Q: The target is a DUF493 domain-containing protein from Crocitinomicaceae: MDSRFVKLNEQLEELEWPAVYYFKFIAPNEPKTIALVTALFNSDSDINMRPSRKGNYTSINIKEVMVSAAAVIEIYEEAAKIKGVISL

The starting antibody Fv, numbered sequentially along each chain, is: VH: EVQLVESGGGLVQPGGSLRLSCAASGYTIGSYAMNWVRQAPGKGLEWMGWIRTDIGKIIYADSVKGRFTFSLDTSKSTAYLQMNSLRAEDTAVYYCARQHKRTGLDYWGQGTLVTVSS VL: DIQMTQSPSSLSASVGDRVTITCKASQNINLFLAWYQQKPGKAPKALIYSALVLESGVPYRFSGSGSGTDFTLTISSLQPEDFATYYCQQYSSSPRTFGQGTKVEIK

Computed backbone of the complex, before any changes:
Amino acid sequence: MDSRFVKLNEQLEELEWPAVYYFKFIAPNEPKTIALVTALFNSDSDINMRPSRKGNYTSINIKEVMVSAAAVIEIYEEAAKIKGVISL
Amino acid sequence: EVQLVESGGGLVQPGGSLRLSCAASGYTIGSYAMNWVRQAPGKGLEWMGWIRTDIGKIIYADSVKGRFTFSLDTSKSTAYLQMNSLRAEDTAVYYCARQHKRTGLDYWGQGTLVTVSS
Amino acid sequence: DIQMTQSPSSLSASVGDRVTITCKASQNINLFLAWYQQKPGKAPKALIYSALVLESGVPYRFSGSGSGTDFTLTISSLQPEDFATYYCQQYSSSPRTFGQGTKVEIK
């Protein structure tokens, strides 16, 4: 596990799973980058996207049922591999 | 290598029942949704629903809701489609197809033919 | 339910031609669109997901574009093995829905 997520993982393990989890990412407003982020989430996830005022970025808001703390961390680890994507 | 193999198709009379199997291999089944798609002879593709294999959540298309049931045996890596109260319009090739997260259906089985006829 | 309408229903083209197939959604589906190829007697084969991302092993002559409601599949130089029926599919919401298909015939 990437060291930047160790504290978050400890906090998440205190919760009951499965649970609805809310993700927020800021991504470059590029179709390929957006596709890579959205492809991380399950087919029934609720995804809302809104471009920034200048249109250079988009916020990607996802509501999804997650099965475990480890599943949540895996999403953050995969998102971290996508150039220009910021997890909030 | 990912493989999906449907079985259990055949000839059945109207009002009858049939159970289809979709045996999956080459991947861990719990990370993917399993979709069922059918195609009547000479016609297009019709989505019938899916089962999310990690939590067992099921969505049915209205055309099959109440008559068809999806289920999963994770120990056998097999998804099932129980079809009841079959009608002539259910005659089709039935496919199972894997879905990784919110993407397309990346692997399809070869299909199994169900014929509903007197 | 989201209706997916493909155009044309069929076409004939020569090897080497550029082929364009369109798919229109009845409401916004963002980029949640896939393309499939189906040859007679065979299962569909995945070509593209998220409107523009090529599936592994799909030749680069295939490309996808569009977002929102209007989408295009392009074959830049048609090959004999591309004779098939092509389907679009939305996966923005349930029920998932397919276009009616576009049959591509080689002249």
């Amino acid at each position: 596990m990437d060291s930047r997520f160790v504290k978050l993982n400890e906090q998440l393990e205190e919760l009951e799973w499965p649970a609805v989890y809310y993700f927020k990412f800021i991504a470059p407003n590029e179709p390929k980058t957006i596709a890579l982020v959205t492809a991380l989430f399950n087919s029934d996830s609720d995804i809302n996207m809104r471009p920034s005022r200048k249109g250079n970025y988009t916020s990607i808001n996802i509501k999804e049922v997650m099965v475990s703390a480890a599943a949540v961390i895996e999403i953050y680890e995969e998102a971290a591999k996508i150039k220009g994507v910021i997890s909030l | 290598e990912v493989q999906l193999v449907e079985s259990g198709g055949g000839l059945v009379q109207p009002g009858g029942s049939l159970r289809l199997s979709c045996a999956a291999s080459g991947y861990t089944i719990g990370s993917y949704a399993m979709n069922w798609v059918r195609q009547a002879p000479g016609k297009g593709l019709e989505w019938m629903g899916w089962i999310r294999t990690d939590i067992g959540k099921i969505i049915y298309a209205d055309s099959v809701k109440g008559r068809f049931t999806f289920s999963l045996d994770t120990s056998k890596s097999t998804a099932y489609l129980q079809m009841n109260s079959l009608r002539a319009e259910d005659t089709a090739v039935y496919y199972c197809a894997r879905q990784h997260k919110r993407t397309g259906l990346d692997y399809w089985g070869q299909g199994t033919l169900v014929t509903v006829s007197s | 339910d989201i209706q997916m309408t493909q155009s044309p229903s069929s076409l004939s083209a020569s090897v080497g031609d550029r082929v364009t197939i369109t798919c229109k959604a009845s409401q916004n589906i963002n980029l949640f669109l896939a393309w499939y190829q189906q040859k007679p007697g065979k299962a569909p084969k995945a070509l593209i997901y998220s409107a523009l991302v090529l599936e592994s092993g799909v030749p680069y002559r295939f490309s996808g574009s569009g977002s929102g409601t209007d989408f295009t599949l392009t074959i830049s130089s048609l090959q004999p093995e591309d004779f098939a029926t092509y389907y679009c599919q939305q996966y923005s919401s349930s029920p998932r829905t397919f276009g009616q298909g576009t049959k591509v015939e080689i002249k």

A: All structures and binding changes here are computed predictions, unconfirmed by measurement.

Q: What comes of swapping VL serine 50 to arginine and leucine 52 to asparagine?

A: VL Ser50 rests on target Ala35, and VL Leu52 on target Pro31 and Lys32. The result is a large predicted loss, with no reliable pose. Arginine may crowd this helix, or asparagine may sacrifice nonpolar contact.

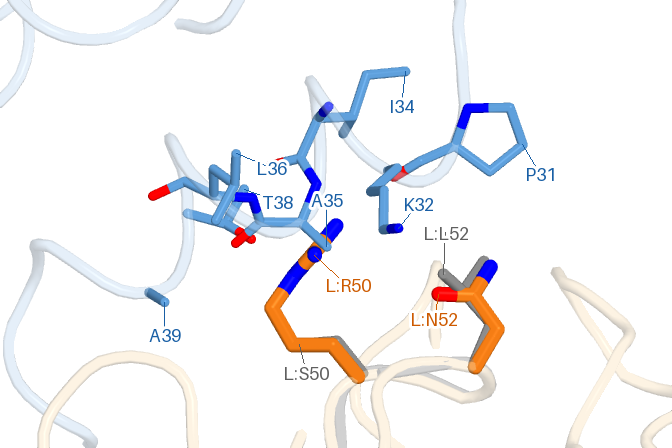
VL serine 50 to arginine and leucine 52 to asparagine are overlaid on the earlier pose near target Pro31, Lys32 and Ala35, with old side chains gray, new ones orange and target residues blue. Dashes in these pictures mark polar contacts in a single prediction; some don't hold up in repeat predictions, and the text doesn't count them.

Q: And VH glutamine 99 to serine with VL asparagine 30 to glycine?

A: VH Gln99 grazes target Ser43, while VL Asn30 lies against target Met49. Predicted binding is greatly reduced, and the variant cannot be placed with confidence. Shortening both side chains may leave their loops less supported.

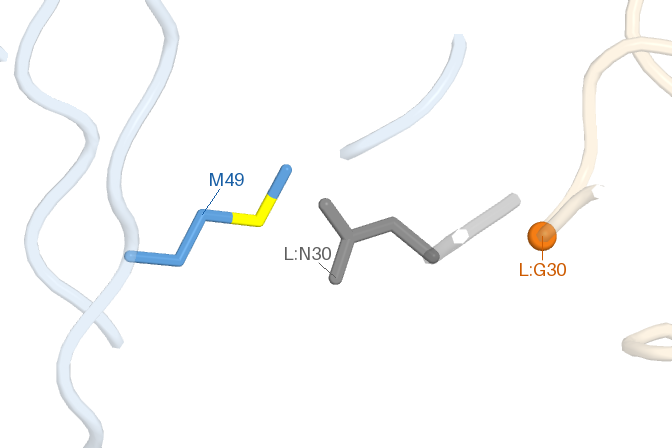
VL asparagine 30 to glycine is shown beside target Met49.

Q: What about VL alanine 51 to serine and serine 92 to asparagine?

A: Neither original residue touches the target steadily. The pair is predicted to improve binding, making this the running best. The new residues make no steady contact either, so contacts do not explain the gain.

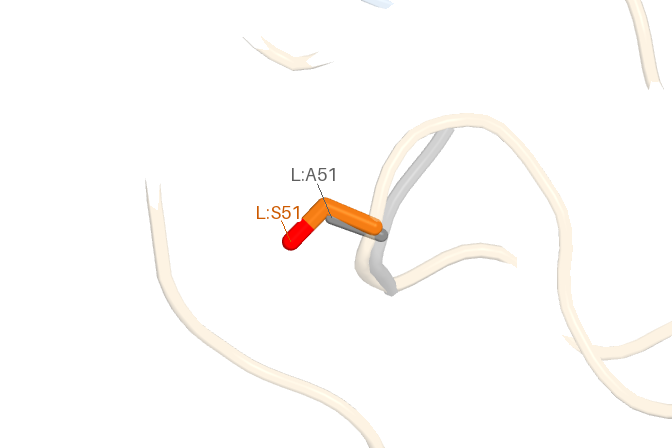
VL alanine 51 to serine is shown, with no target residue close enough to draw.

Q: How about VH isoleucine 55 to glutamate, glutamine 99 to tyrosine and lysine 101 to isoleucine?

A: These meet, respectively, target Val65, Ser43 (faintly), and Leu40 through Asn42. The modelled interaction gets much weaker, and no dependable pose emerges. A charge beside nonpolar Val65 could be costly, though any of the swaps might be responsible.

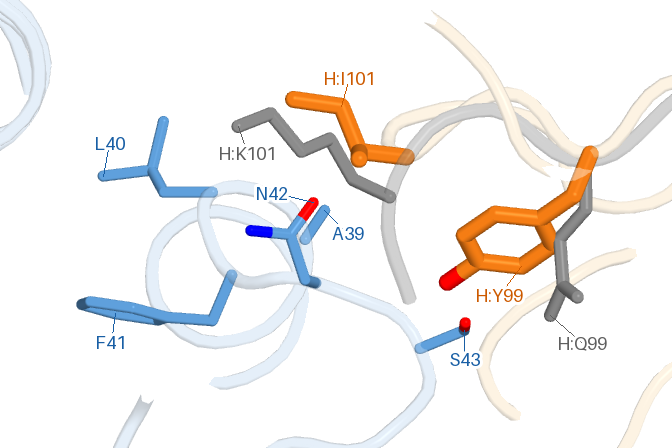
VH lysine 101 to isoleucine and glutamine 99 to tyrosine are overlaid on the earlier pose by target Ala39 through Ser43.

Q: What of VL asparagine 30 to isoleucine and valine 53 to leucine?

A: VL Asn30 contacts target Met49, and VL Val53 just reaches target Ala35. Predicted binding is essentially unchanged, so the running best stays. Isoleucine keeps the Met49 contact and leucine sits more fully on Ala35, but VH contacts with target Ala39 and Leu40 disappear, perhaps cancelling any benefit.

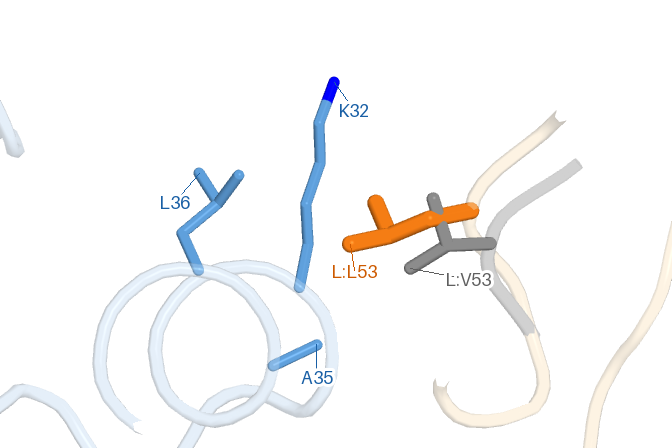
VL valine 53 to leucine is shown near target Lys32, Ala35 and Leu36.

Q: And VH arginine 102 to tyrosine with VL asparagine 30 to isoleucine?

A: VH Arg102 pairs backbones with target Phe41, hydrogen-bonds to target Ser43 and Ser45, and leans on target Ile47. VL Asn30 meets target Met49. This is a predicted gain, and both swaps carry forward.

Tyrosine keeps the backbone pairing and covers target Asn42, Ser43, Ser45 and Ile47, while VL Ile30 only skims the surface. VH Ser31 gains a backbone hydrogen bond to target Asn42, though VH Arg52 loses its bonds to target Asp44 and Val65. The ring may suit the loop in this setting, but it is not changed alone.

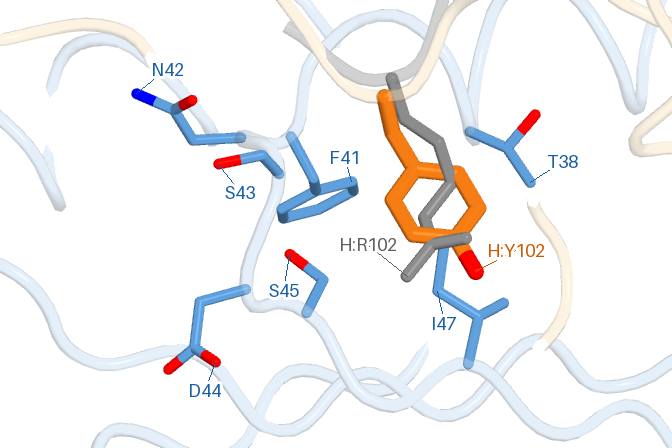
VH arginine 102 to tyrosine is shown against target Phe41 through Ser45 and Ile47.

Q: What follows from VH isoleucine 55 to leucine and tyrosine 102 to arginine?

A: VH Ile55 touches target Asp44 and Val65, and VH Tyr102 covers the target's Ser43 loop. Predicted binding is sharply reduced. Leucine meets target Val65 and Val67, and arginine bonds to target Ser45. Meanwhile VH Ser31 lets go of target Asn42, and VH Asp54 of target Val67, which may contribute to the loss.

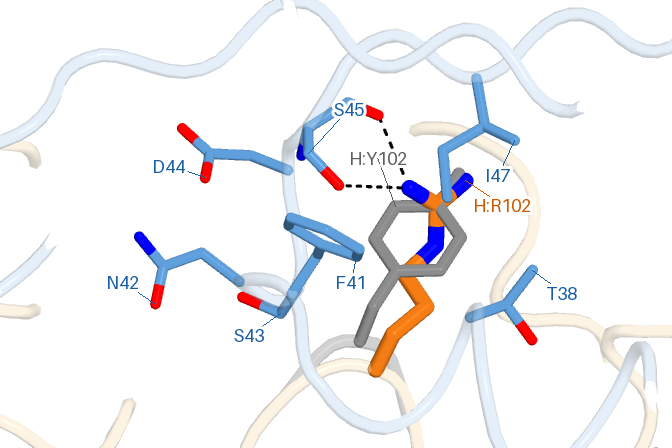
VH tyrosine 102 to arginine is shown beside target Phe41, Ser43, Ser45 and Ile47.

Q: How about VH isoleucine 55 to asparagine, with VL phenylalanine 32 to glutamine and leucine 52 to proline?

A: In order, they contact target Asp44 and Val65, Thr38 and Ile47, and Pro31 and Lys32. The combination is predicted to impair binding severely, leaving the pose uncertain. Removing hydrophobic packing at several sites at once is a plausible cause.

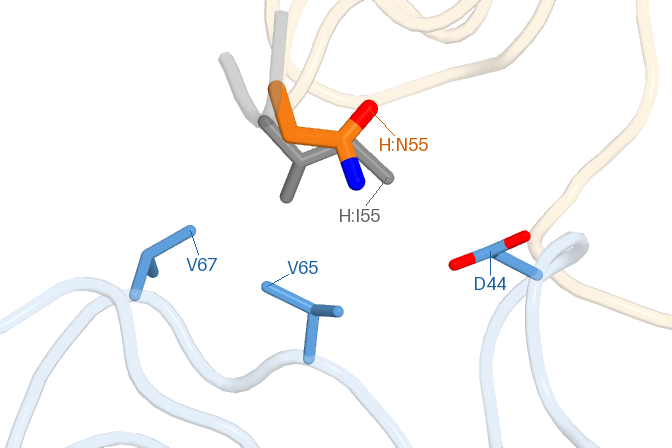
VH isoleucine 55 to asparagine is overlaid on the earlier pose near target Asp44, Val65 and Val67.

Q: And VH lysine 101 to arginine, with VL tyrosine 49 to asparagine and valine 53 to isoleucine?

A: VH Lys101 rests on target Phe41, while the VL residues brush target Ala39 and Ala35, respectively. A large predicted loss follows, even though arginine forms salt bridges with target Glu74 and Glu78. VL Asn49 has no steady contact, and VL Ile53 still only brushes the helix. Losing the framework tyrosine may outweigh the new charge pairs.

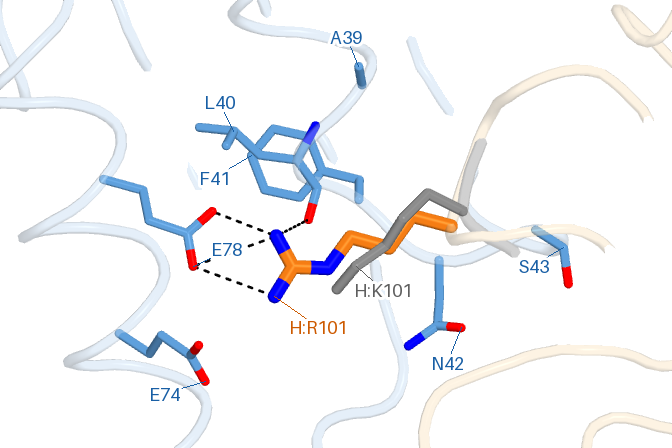
VH lysine 101 to arginine is shown with target Leu40, Phe41, Glu74 and Glu78.

Q: What about VH histidine 100 to isoleucine and lysine 101 to tyrosine?

A: The histidine lightly touches target Asn42, and the lysine lies on target Phe41. The modelled interaction gets far weaker. Isoleucine keeps the light touch, but tyrosine contacts target Ala39 instead of Phe41, suggesting a poorer fit for this CDR-H3 loop.

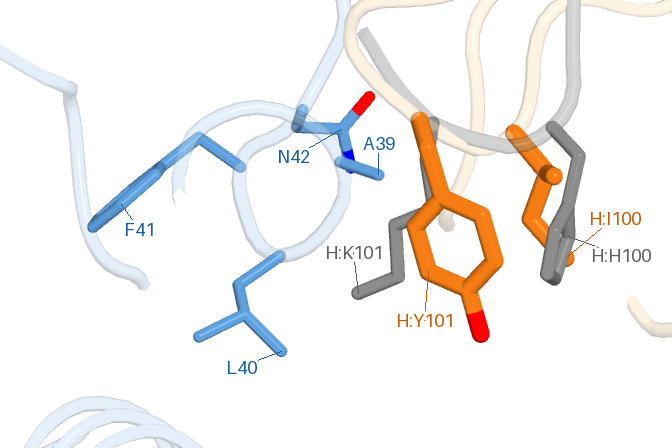
VH histidine 100 to isoleucine and lysine 101 to tyrosine are shown by target Ala39 through Asn42.

Q: What happens with VH serine 31 to alanine, arginine 52 to leucine and tyrosine 102 to glycine?

A: VH Ser31 and Arg52 both engage target Asn42, and VH Tyr102 lies across the same loop. Predicted binding drops steeply. Alanine loses Asn42 and leucine hardly reaches it. Glycine bonds to the backbones of target Ala39 and Phe41, and VL gains contacts, but these apparently cannot replace the missing side chains.

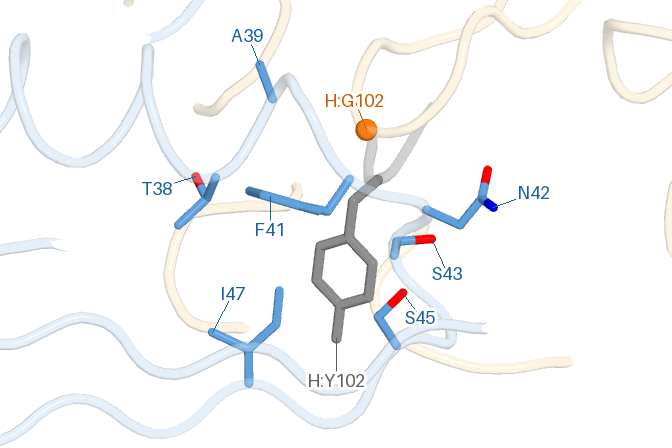
VH tyrosine 102 to glycine is shown near target Ala39, Phe41, Ser43 and Ile47.

Q: And VH alanine 33 to aspartate and tyrosine 102 to arginine, with VL serine 94 to asparagine?

A: VH Ala33 grazes target Ser43, VH Tyr102 covers that loop, and VL Ser94 has no stable contact. Predicted binding is improved, and this becomes the running best.

Aspartate hydrogen-bonds to target Asn42, arginine recovers its bonds to target Ser43 and Ser45, and asparagine just reaches target Asp44. VH Arg52 now bonds to target Glu64 and the Val65 backbone. Since restoring VH Arg102 also features in a losing variant, its value probably depends on its neighbours.

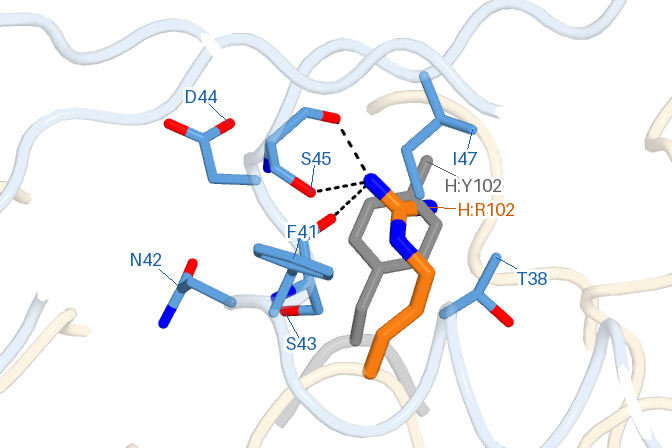
VH tyrosine 102 to arginine is shown among target Thr38, Phe41 through Ser45, and Ile47.

Q: What of VH isoleucine 59 to aspartate with VL tyrosine 49 to phenylalanine?

A: VH Ile59 skims target Asp44, and VL Tyr49 now has no steady contact. The pair is predicted to impair binding. Neither new residue holds the target, VH Asp33 loses target Asn42, and VH Arg52 switches from target Glu64 to Asp44. The added negative charge may disturb this polar network.

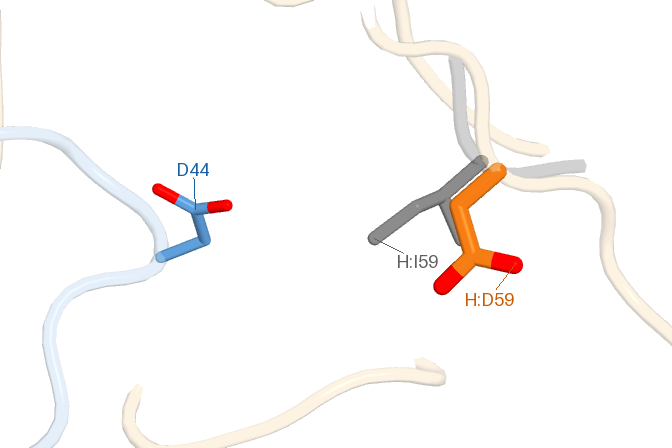
VH isoleucine 59 to aspartate is shown near target Asp44.

Q: How about VH arginine 52 to glutamate and arginine 102 to asparagine, with VL leucine 31 to alanine?

A: VH Arg52 engages target Asn42, Glu64 and Val65, VH Arg102 grips the target's Ser43 loop, and VL Leu31 sits on target Ile34 and Ala35. The predicted loss is large, with no trustworthy pose. Glutamate would likely repel Glu64, and the shorter side chains may forfeit hydrogen bonds and packing.

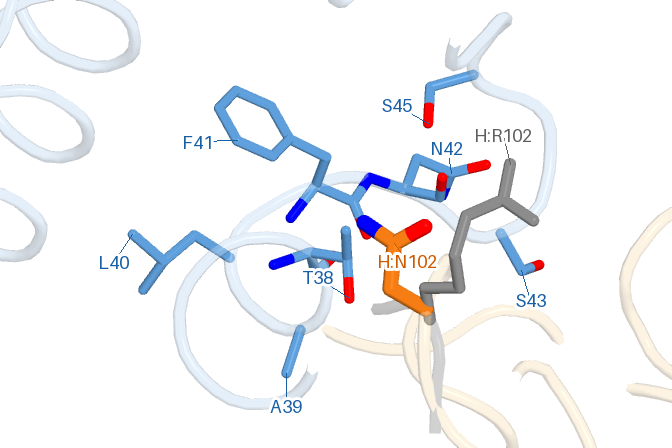
VH arginine 102 to asparagine is overlaid on the earlier pose near target Phe41, Ser43 and Ser45.

Q: And VH isoleucine 55 to leucine, with VL isoleucine 30 to arginine and leucine 31 to isoleucine?

A: VH Ile55 contacts target Val65, VL Ile30 brushes target Ile47 and Met49, and VL Leu31 meets target Ile34 and Ala35. The modelled interaction gets stronger, and the swaps are kept.

VH Leu55 spans target Pro18, Val65 and Val67, VL Arg30 hydrogen-bonds to the target's Ile47 backbone, and VL Ile31 retains the helix contacts. Broader packing and the new bond may both help, although the same leucine also appears in a losing variant.

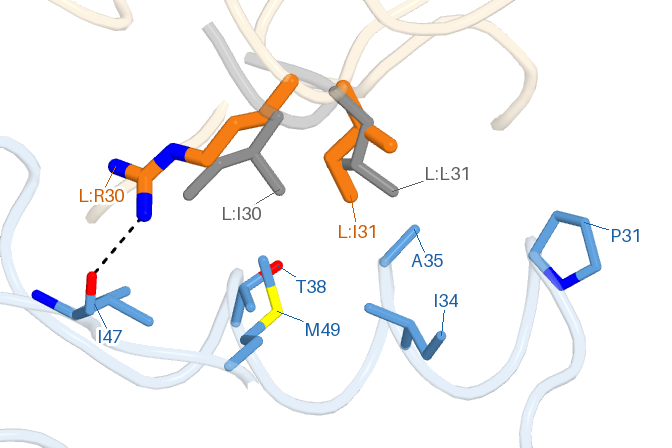
VL isoleucine 30 to arginine and leucine 31 to isoleucine are shown with target Ile34, Ala35, Ile47 and Met49.

Q: Which design is best overall?

A: That last variant, a large predicted gain over the start. It carries VH Asp33 and Leu55, plus VL Arg30, Ile31, Ser51, Asn92 and Asn94: VH: EVQLVESGGGLVQPGGSLRLSCAASGYTIGSYDMNWVRQAPGKGLEWMGWIRTDLGKIIYADSVKGRFTFSLDTSKSTAYLQMNSLRAEDTAVYYCARQHKRTGLDYWGQGTLVTVSS VL: DIQMTQSPSSLSASVGDRVTITCKASQNIRIFLAWYQQKPGKAPKALIYSSLVLESGVPYRFSGSGSGTDFTLTISSLQPEDFATYYCQQYNSNPRTFGQGTKVEIK

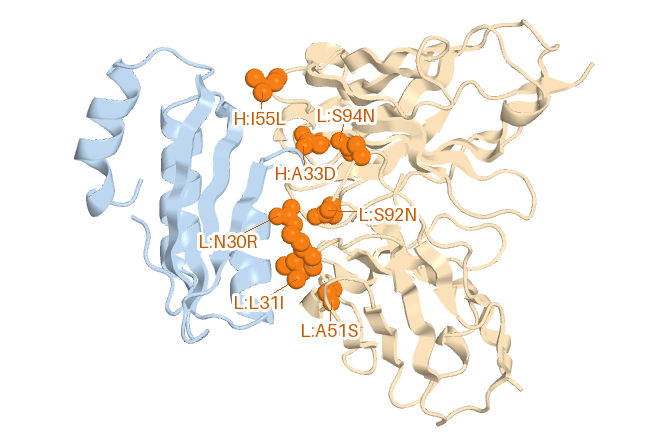
The final complex shows the target in pale blue and the binder in pale orange, with side chains that differ from the start as orange spheres.

Q: What does this target want from a binder?

A: The predictions favor polar partners along target Phe41 to Ile47: hydrogen bonds from VH Asp33, Trp50 and Arg102 and from VL Arg30 and Arg96. They also favor positive charges at VH Arg52 and Lys57, facing target Glu64 and Asp44.

Around that centre, they favor hydrophobic packing, with VH Leu55 on the target's Val65 patch and VL Ile31, Phe32 and Leu52 along the helix from target Pro31 to Thr38. Small VL Ser50 fits against target Ala35, and VH Lys101 lies on target Leu40 and Phe41.

Because the swaps come in groups, single-position lessons are tentative. Still, the predictions argue against acidic residues at VH 52, 55 or 59, replacing VH Lys101, small side chains at VH 102, and crowding the target helix or stripping away its nonpolar partners.